User: What surface of the target does this binder cover? The target is a CopG domain DNA-binding protein from Vulcanisaeta, and the design is a 68-residue minibinder.

Target: MSSSSSGSEESGEKKTVTIRGLNTDIYDRVSRLARETGTTIGEIVNEALRRYITTLENISKAIDNMIRAGDVVVISGVSSLTVTRADLETLDKPVVFKDMDELIFADDVNNDIIKSKVARIVNVNTVYVPKSVSTLLIASKSELVKKIVPR

Starting binder: SELMRRFERAQRRVASLSPEAQQAFYEEGLEAIASGPQALSQFTARMFEIGENPEKAAEFEREVRRRQ

In silico complex, binder last:
Amino acid sequence: MSSSSSGSEESGEKKTVTIRGLNTDIYDRVSRLARETGTTIGEIVNEALRRYITTLENISKAIDNMIRAGDVVVISGVSSLTVTRADLETLDKPVVFKDMDELIFADDVNNDIIKSKVARIVNVNTVYVPKSVSTLLIASKSELVKKIVPR
Amino acid sequence: SELMRRFERAQRRVASLSPEAQQAFYEEGLEAIASGPQALSQFTARMFEIGENPEKAAEFEREVRRRQ
Repeated sequence: MSSSSSGSEESGEKKTVTIRGLNTDIYDRVSRLARETGTTIGEIVNEALRRYITTLENISKAIDNMIRAGDVVVISGVSSLTVTRADLETLDKPVVFKDMDELIFADDVNNDIIKSKVARIVNVNTVYVPKSVSTLLIASKSELVKKIVPR
Repeated sequence: SELMRRFERAQRRVASLSPEAQQAFYEEGLEAIASGPQALSQFTARMFEIGENPEKAAEFEREVRRRQ
């Protein structure tokens, strides 16, 4: 459903309360789904949260297994990281990039080094991908990533 | 599992809040889901705080009342 923006013209009486920037299209879609399935918005949100929690558990187990096997290095705890070819070549093991706002692969990174040195990209808001790297290759190694941006 | 137990505790706590706070909680959750993994991670941490800390739950209810 289109149209309404936050706080704009109004929309019927159901008082379309804009909730701190919530996109009204998403709210309308979820409201329709709730009505069609005989449930509530809260029930739909709880189900989504349950699936998210299950996904977090599965990813955590997979990473823990790789760490116990000595197969990867984990880089986390930074808000923004720029990664060069030399950075990846210097490490003896493939890397898991985890829990970042931005992950930026420099222009000297190519598909081959990504294939061999990047194990997973997990919980990253935006991954910037140089022209030399396929965005699909990055996506195939990514979980819980909001945007993959070619540059 | 530990994260699922924390989630279930939070669900019970939220169910005990005022109807207005319950609605606000789920609307914030929906916004976080729509915004992506980082927002959802932040919301999940807050959800666990509400479930595990009565003072954080009370603070959340006060925030909701101020919006009204």

Model: It covers a largely hydrophobic helical surface with polar edges. Binder helix 1 lies against target R50, I53 and E57, helix 2 covers target Y27 and V45, and helix 3 reaches from target L49 and Y52 to the loop around L144. All structures and outcomes here come from computation, and none is measured.

User: What does P37R/Q38E/T44I do to the binder?

Model: It is predicted to be neutral, so the start remains the incumbent, the best design so far. R37 loses proline's contact with target K146, and E38 gives up hydrogen bonds to the target backbone at M100 and N123. The more hydrophobic I44 adds target I53, which may compensate.

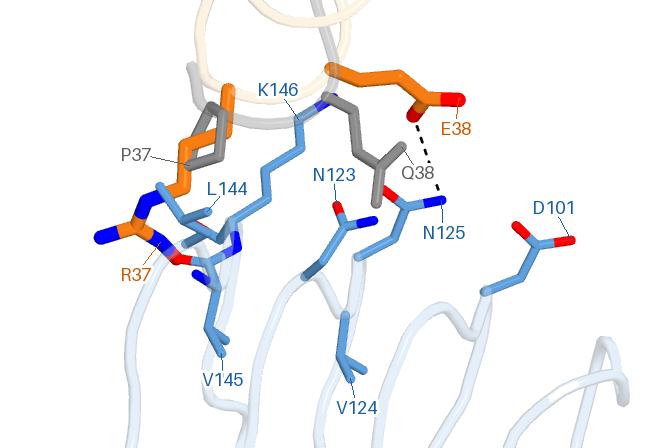
P37R and Q38E near target N123 and K146, with old side chains gray, new ones orange and target residues blue. The close-ups each come from a single predicted structure, whose polar contacts are dashed; the description keeps to bonds found in a majority of the models.

User: And S16Q/R46M/F60Y?

Model: This variant is also predicted to be neutral. None of these positions, in helices 1, 3 and 4, holds a lasting contact with the target before or after the edits.

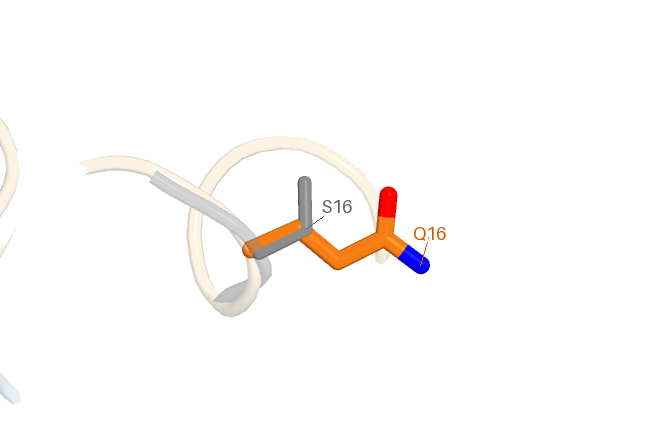
S16Q, with no target residue near enough to draw.

User: How does Y26N/E28Q/P37E fare?

Model: The prediction is neutral. The smaller N26 keeps target G42 but loses V45 and N46, while position 28 stays out of contact. E37 trades loop packing for a hydrogen bond to target Y52, a gain possibly offset by repulsion from target E143.

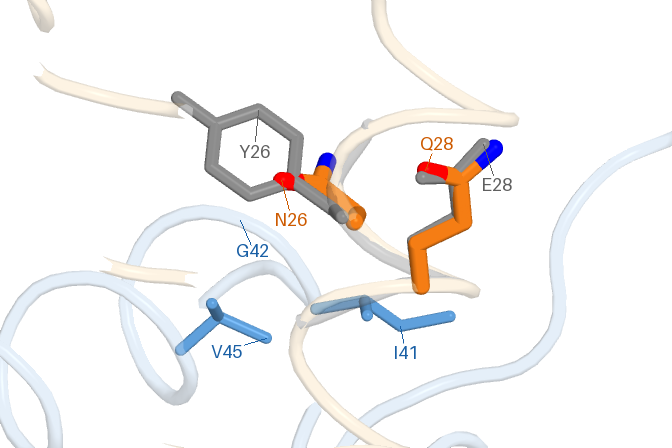
Y26N and E28Q, shown with target I41, G42 and V45.

User: What about A24P/E31L/Q38I?

Model: It too is predicted to be neutral. L31 gains packing against target G21 and L22, I38 exchanges glutamine's hydrogen bonds for contact with target A139, and P24 stays clear of the target. New nonpolar contacts may simply balance lost polar ones.

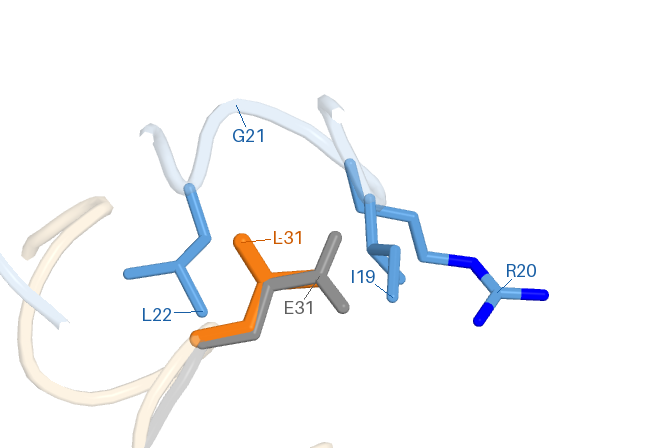
E31L beside target G21 and L22.

User: What happens with P37V/L40I/R67H?

Model: The predicted effect is neutral. V37 lets go of the target loop, I40 meets target Y52 as leucine does, and position 67 remains off the interface. Proline's loop contacts appear replaceable, perhaps because binder F48 now reaches target L144.

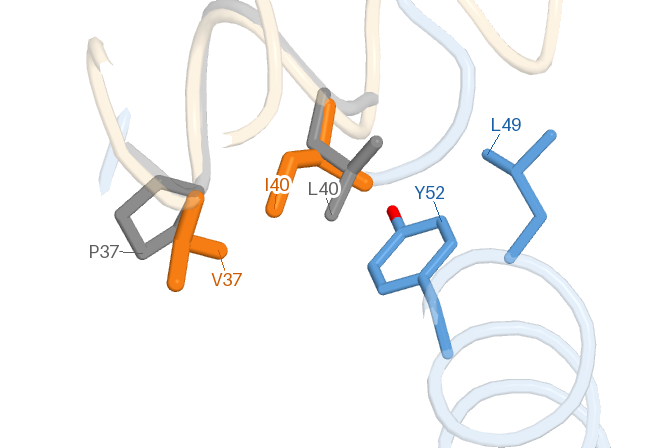
P37V and L40I with target L49 and Y52.

User: And A24E/L30E/F43V/R67D?

Model: These edits are predicted to be neutral together. E30 keeps target Y27 but loses V30 and V45, V43 retains target L49, and positions 24 and 67 stay unengaged. The binder shifts, bringing its F25 onto target L49, which may cushion the loss of leucine.

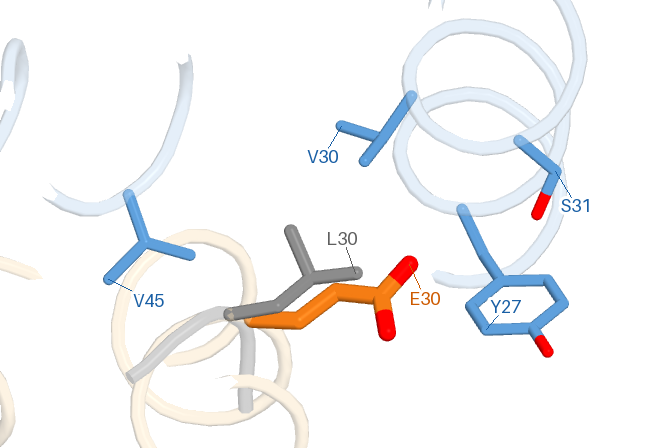
L30E near target Y27, V30 and V45.

User: How does L3Y/Y26L/E27W compare?

Model: It comes out neutral in the prediction, leaving the start as incumbent. The large rings add packing, Y3 with target L56 and W27 with target L22 and Y27. Against that, L26 has no hydroxyl and loses the hydrogen bond to target N46.

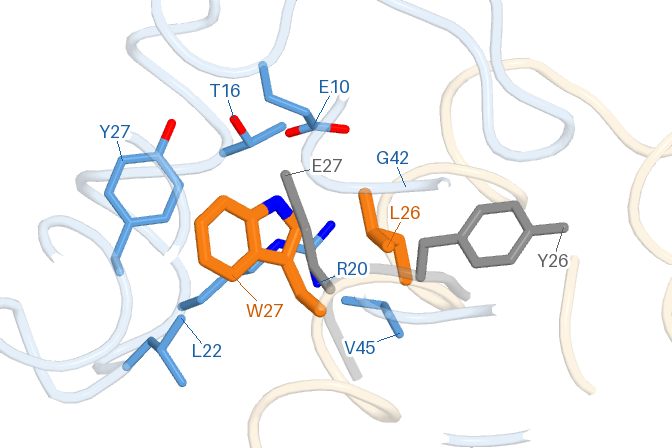
Y26L and E27W near target L22, Y27, G42 and V45.

User: What does Q11E/Y26E/G29A/A34L do?

Model: It is predicted to be beneficial and becomes the incumbent. In helix 1, Q11 only grazes target N46 and R50, whereas E11 hydrogen-bonds to the first and forms a salt bridge with the second. Binder E8 also pairs with that arginine.

In helix 2, E26 keeps only target G42, A29 makes marginal contact, and L34 puts a larger hydrophobic group on target I26. Charge pairing is a plausible source of the gain, but no edit is isolated, and all four carry forward.

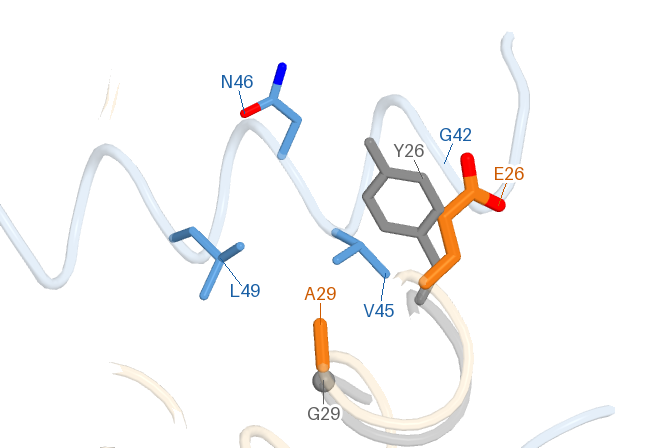
Y26E and G29A with target G42, V45, N46 and L49.

User: What about E11Y/S35Q/S41V/M47W?

Model: This is predicted to be strongly deleterious. No reliable binding arrangement emerges, so the new contacts are unknown. Tyrosine cannot reproduce the salt bridge from E11 to target R50, and the other edits enlarge side chains that already skim the target. Lost charge or crowding could contribute.

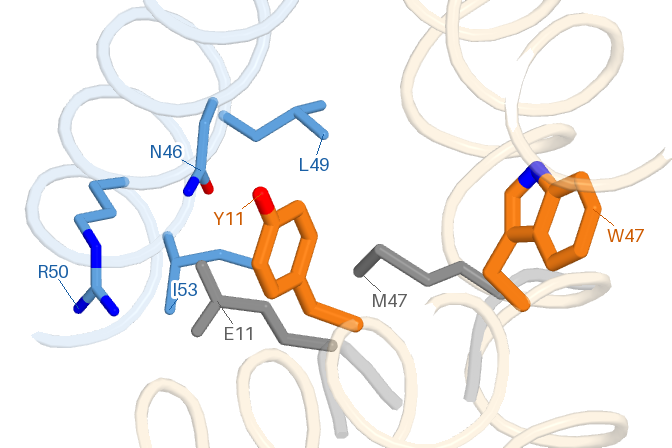
E11Y and M47W overlaid on the earlier pose, near target N46, L49, R50 and I53.

User: And P37R/L40F/E52D?

Model: The variant is predicted to be deleterious. R37 leaves target L144 and K146 for a salt bridge with E143, close to the target's positive R120. F40 spreads from target Y52 onto A48 and L49, while binder D52 stays out of contact. The binder shifts, and helix 1 loses backbone hydrogen bonds to target E57, so local gains may come at a cost elsewhere.

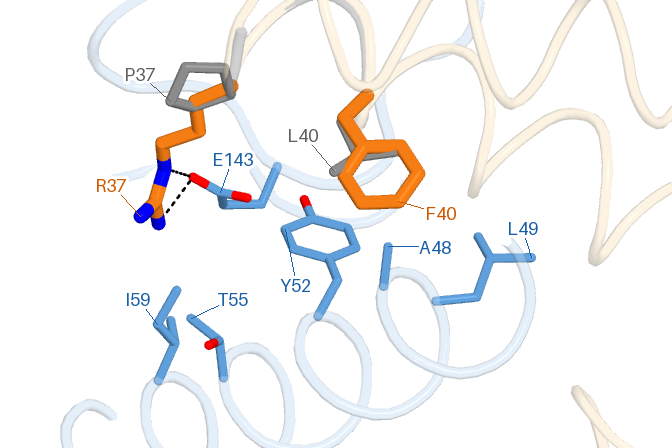
P37R and L40F near target A48, L49, Y52 and E143.

User: How does M4R/E27D/P37R fare?

Model: A beneficial effect is predicted, and all three edits enter the incumbent. R4 keeps methionine's packing against target I53 while making a hydrogen bond to T54 and a salt bridge with E57. Arginine's long stem and charged tip seem suited to this boundary between nonpolar and acidic surface.

The shorter D27 loses a salt bridge with target R20. R37 again pairs with target E143, and in the shifted pose binder S41 hydrogen-bonds to target Y52 and the L144 backbone. Since P37R also appears in neutral and deleterious variants, it cannot simply take the credit.

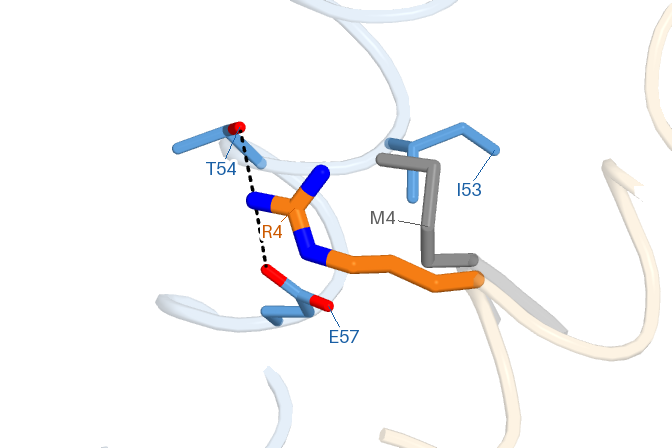
M4R beside target I53, T54 and E57.

User: What happens with R4Q/L30Y/F43W?

Model: The prediction is strongly deleterious. Q4 loses arginine's interactions and merely brushes target E57, and binder E11 parts from target R50. Y30 swaps target I19 for I41, while W43 stays on target L49. The lost salt bridges may explain the drop, though the bulkier rings could also matter.

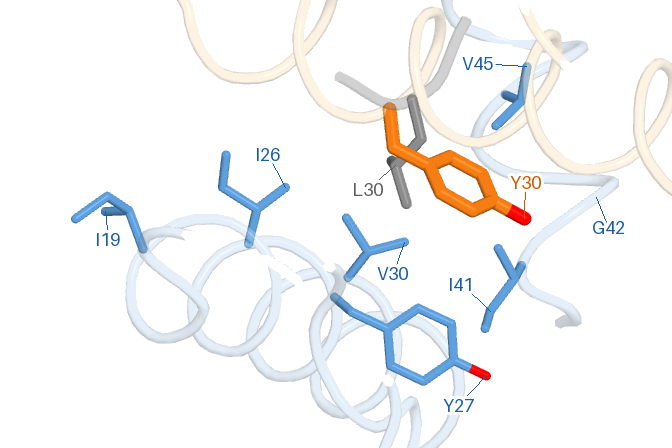
L30Y among target I19, Y27, I41 and V45.

User: And F7L/I50L/A58R?

Model: It is predicted to be beneficial, and replaces the incumbent. In helix 1, L7 keeps target R50 and I53 but no longer reaches L49. Binder positions 50 and 58 have no persistent target contact in either form. The contacts do not explain this gain.

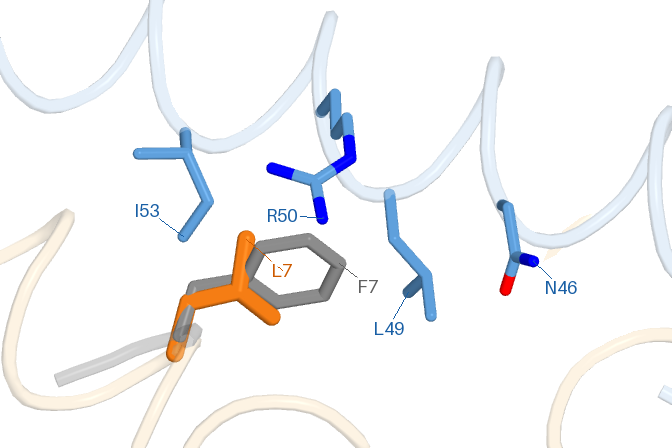
F7L near target L49, R50 and I53.

User: What does R6M/E26S/S41T/E49K do?

Model: It is predicted to be strongly deleterious, with no dependable model of the complex. In the incumbent, R6 is peripheral, but E26 hydrogen-bonds to the target G42 backbone, S41 bonds to target Y52 and L144, and E49 pairs with target K146. Serine may be too short at 26, threonine's methyl may crowd 41, and lysine at 49 could turn attraction into repulsion.

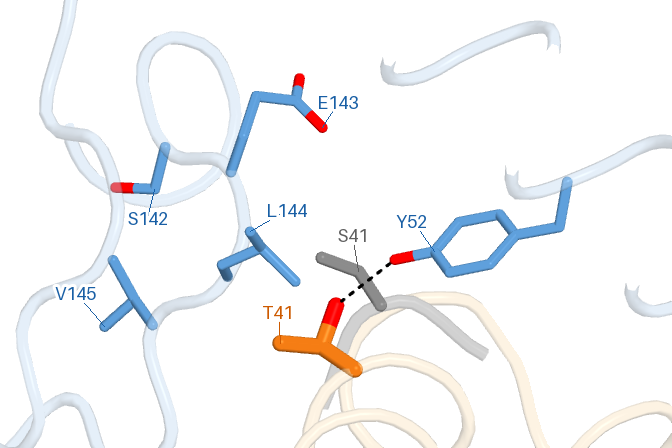
S41T beside target Y52, E143 and L144.

User: How about R4K/R6L/L30S?

Model: A strongly deleterious effect is predicted. K4 keeps the positive charge but only skims target I53 and E57, suggesting that charge alone is insufficient. L6 loses an already faint contact. The small, polar S30 gives up leucine's packing against target Y27 and V45, so both helices 1 and 2 lose contacts.

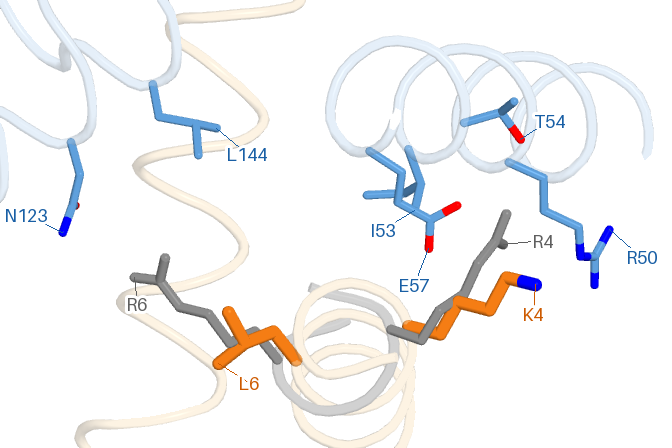
R4K and R6L with target I53, T54, E57 and L144.

User: And R4E/E11A/L40Q?

Model: This variant is likewise predicted to be strongly deleterious, and the binder cannot be placed with confidence. In the incumbent's pose, E4 would face the like-charged target E57, A11 could not pair with target R50, and Q40 would put a polar amide where leucine meets target Y52.

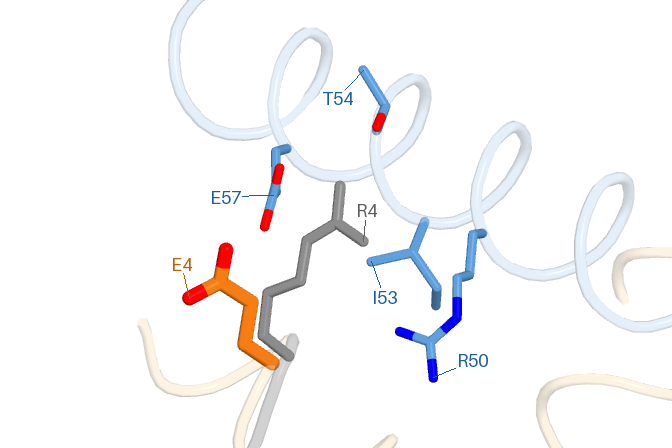
R4E overlaid on the earlier pose, near target R50, I53, T54 and E57.

User: How does E26D/L30V/A45Q compare?

Model: It is predicted to be strongly deleterious. D26 loses the hydrogen bond to the target G42 backbone, and V30 keeps target Y27 but loses V45. Both edits preserve chemical character while shortening the side chain, so reach may matter. Q45 adds hydrogen bonds to target N123 and the L144 backbone without rescuing the variant.

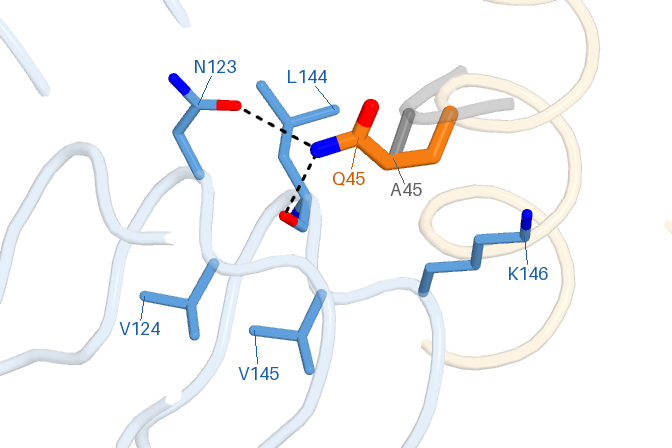
A45Q near target N123, L144 and K146.

User: What about Q23S/A29Y/R37W/R67F?

Model: The predicted outcome is strongly deleterious, with no trustworthy pose to inspect. W37 cannot keep the salt bridge to target E143, and tyrosine may not fit where A29 approaches target V45. Binder positions 23 and 67 have little or no contact to lose.

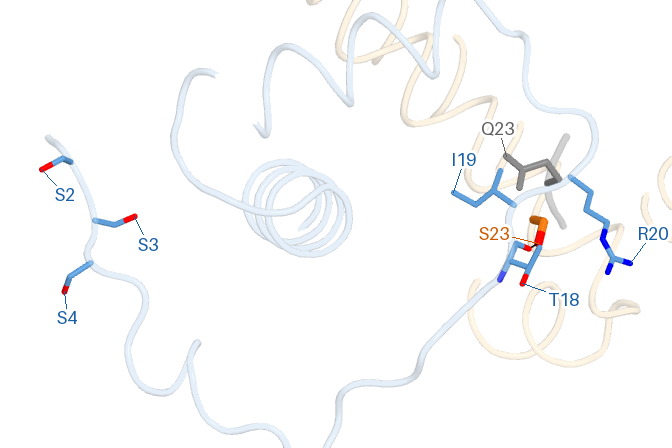
Q23S near target S3, S4 and I19.

User: Which design is best overall?

Model: The incumbent carrying M4R/F7L/Q11E/Y26E/E27D/G29A/A34L/P37R/I50L/A58R. Together these edits are predicted to be strongly beneficial relative to the start, and the interface is modelled with confidence.

Final binder: SELRRRLERAERRVASLSPEAQQAFEDEALEAILSGRQALSQFTARMFELGENPEKAREFEREVRRRQ

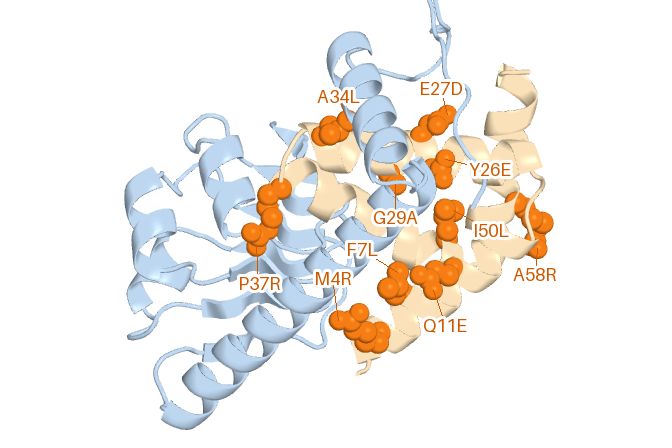
The final complex, with the target pale blue, the binder pale orange and side chains that differ from the start as orange spheres.

User: What does this target want from a binder?

Model: The predictions favor a hydrophobic center bordered by matched charges, although grouped edits make each preference an inference. On helix 1, they favor arginine at 4 for target T54 and E57, leucine at 7 for target I53, and glutamate at 11 for target R50.

On helix 2, they favor glutamate at 26, long enough to reach the target G42 backbone, and aliphatic side chains at 30, 33 and 34 over target I26, Y27 and V45. On helix 3, hydrophobic L40, F43 and F48 cover target Y52, L49 and I53, small S41 supplies hydrogen bonds, and R37 and E49 pair with target E143 and K146.

Variants that remove or reverse these charges, shorten E26 or put large rings at 29, 40 or 47 fare poorly in the predictions. So do replacements of binder L30 in the later designs, although the start tolerates glutamate there. Extra contacts alone are no guarantee of better predicted binding.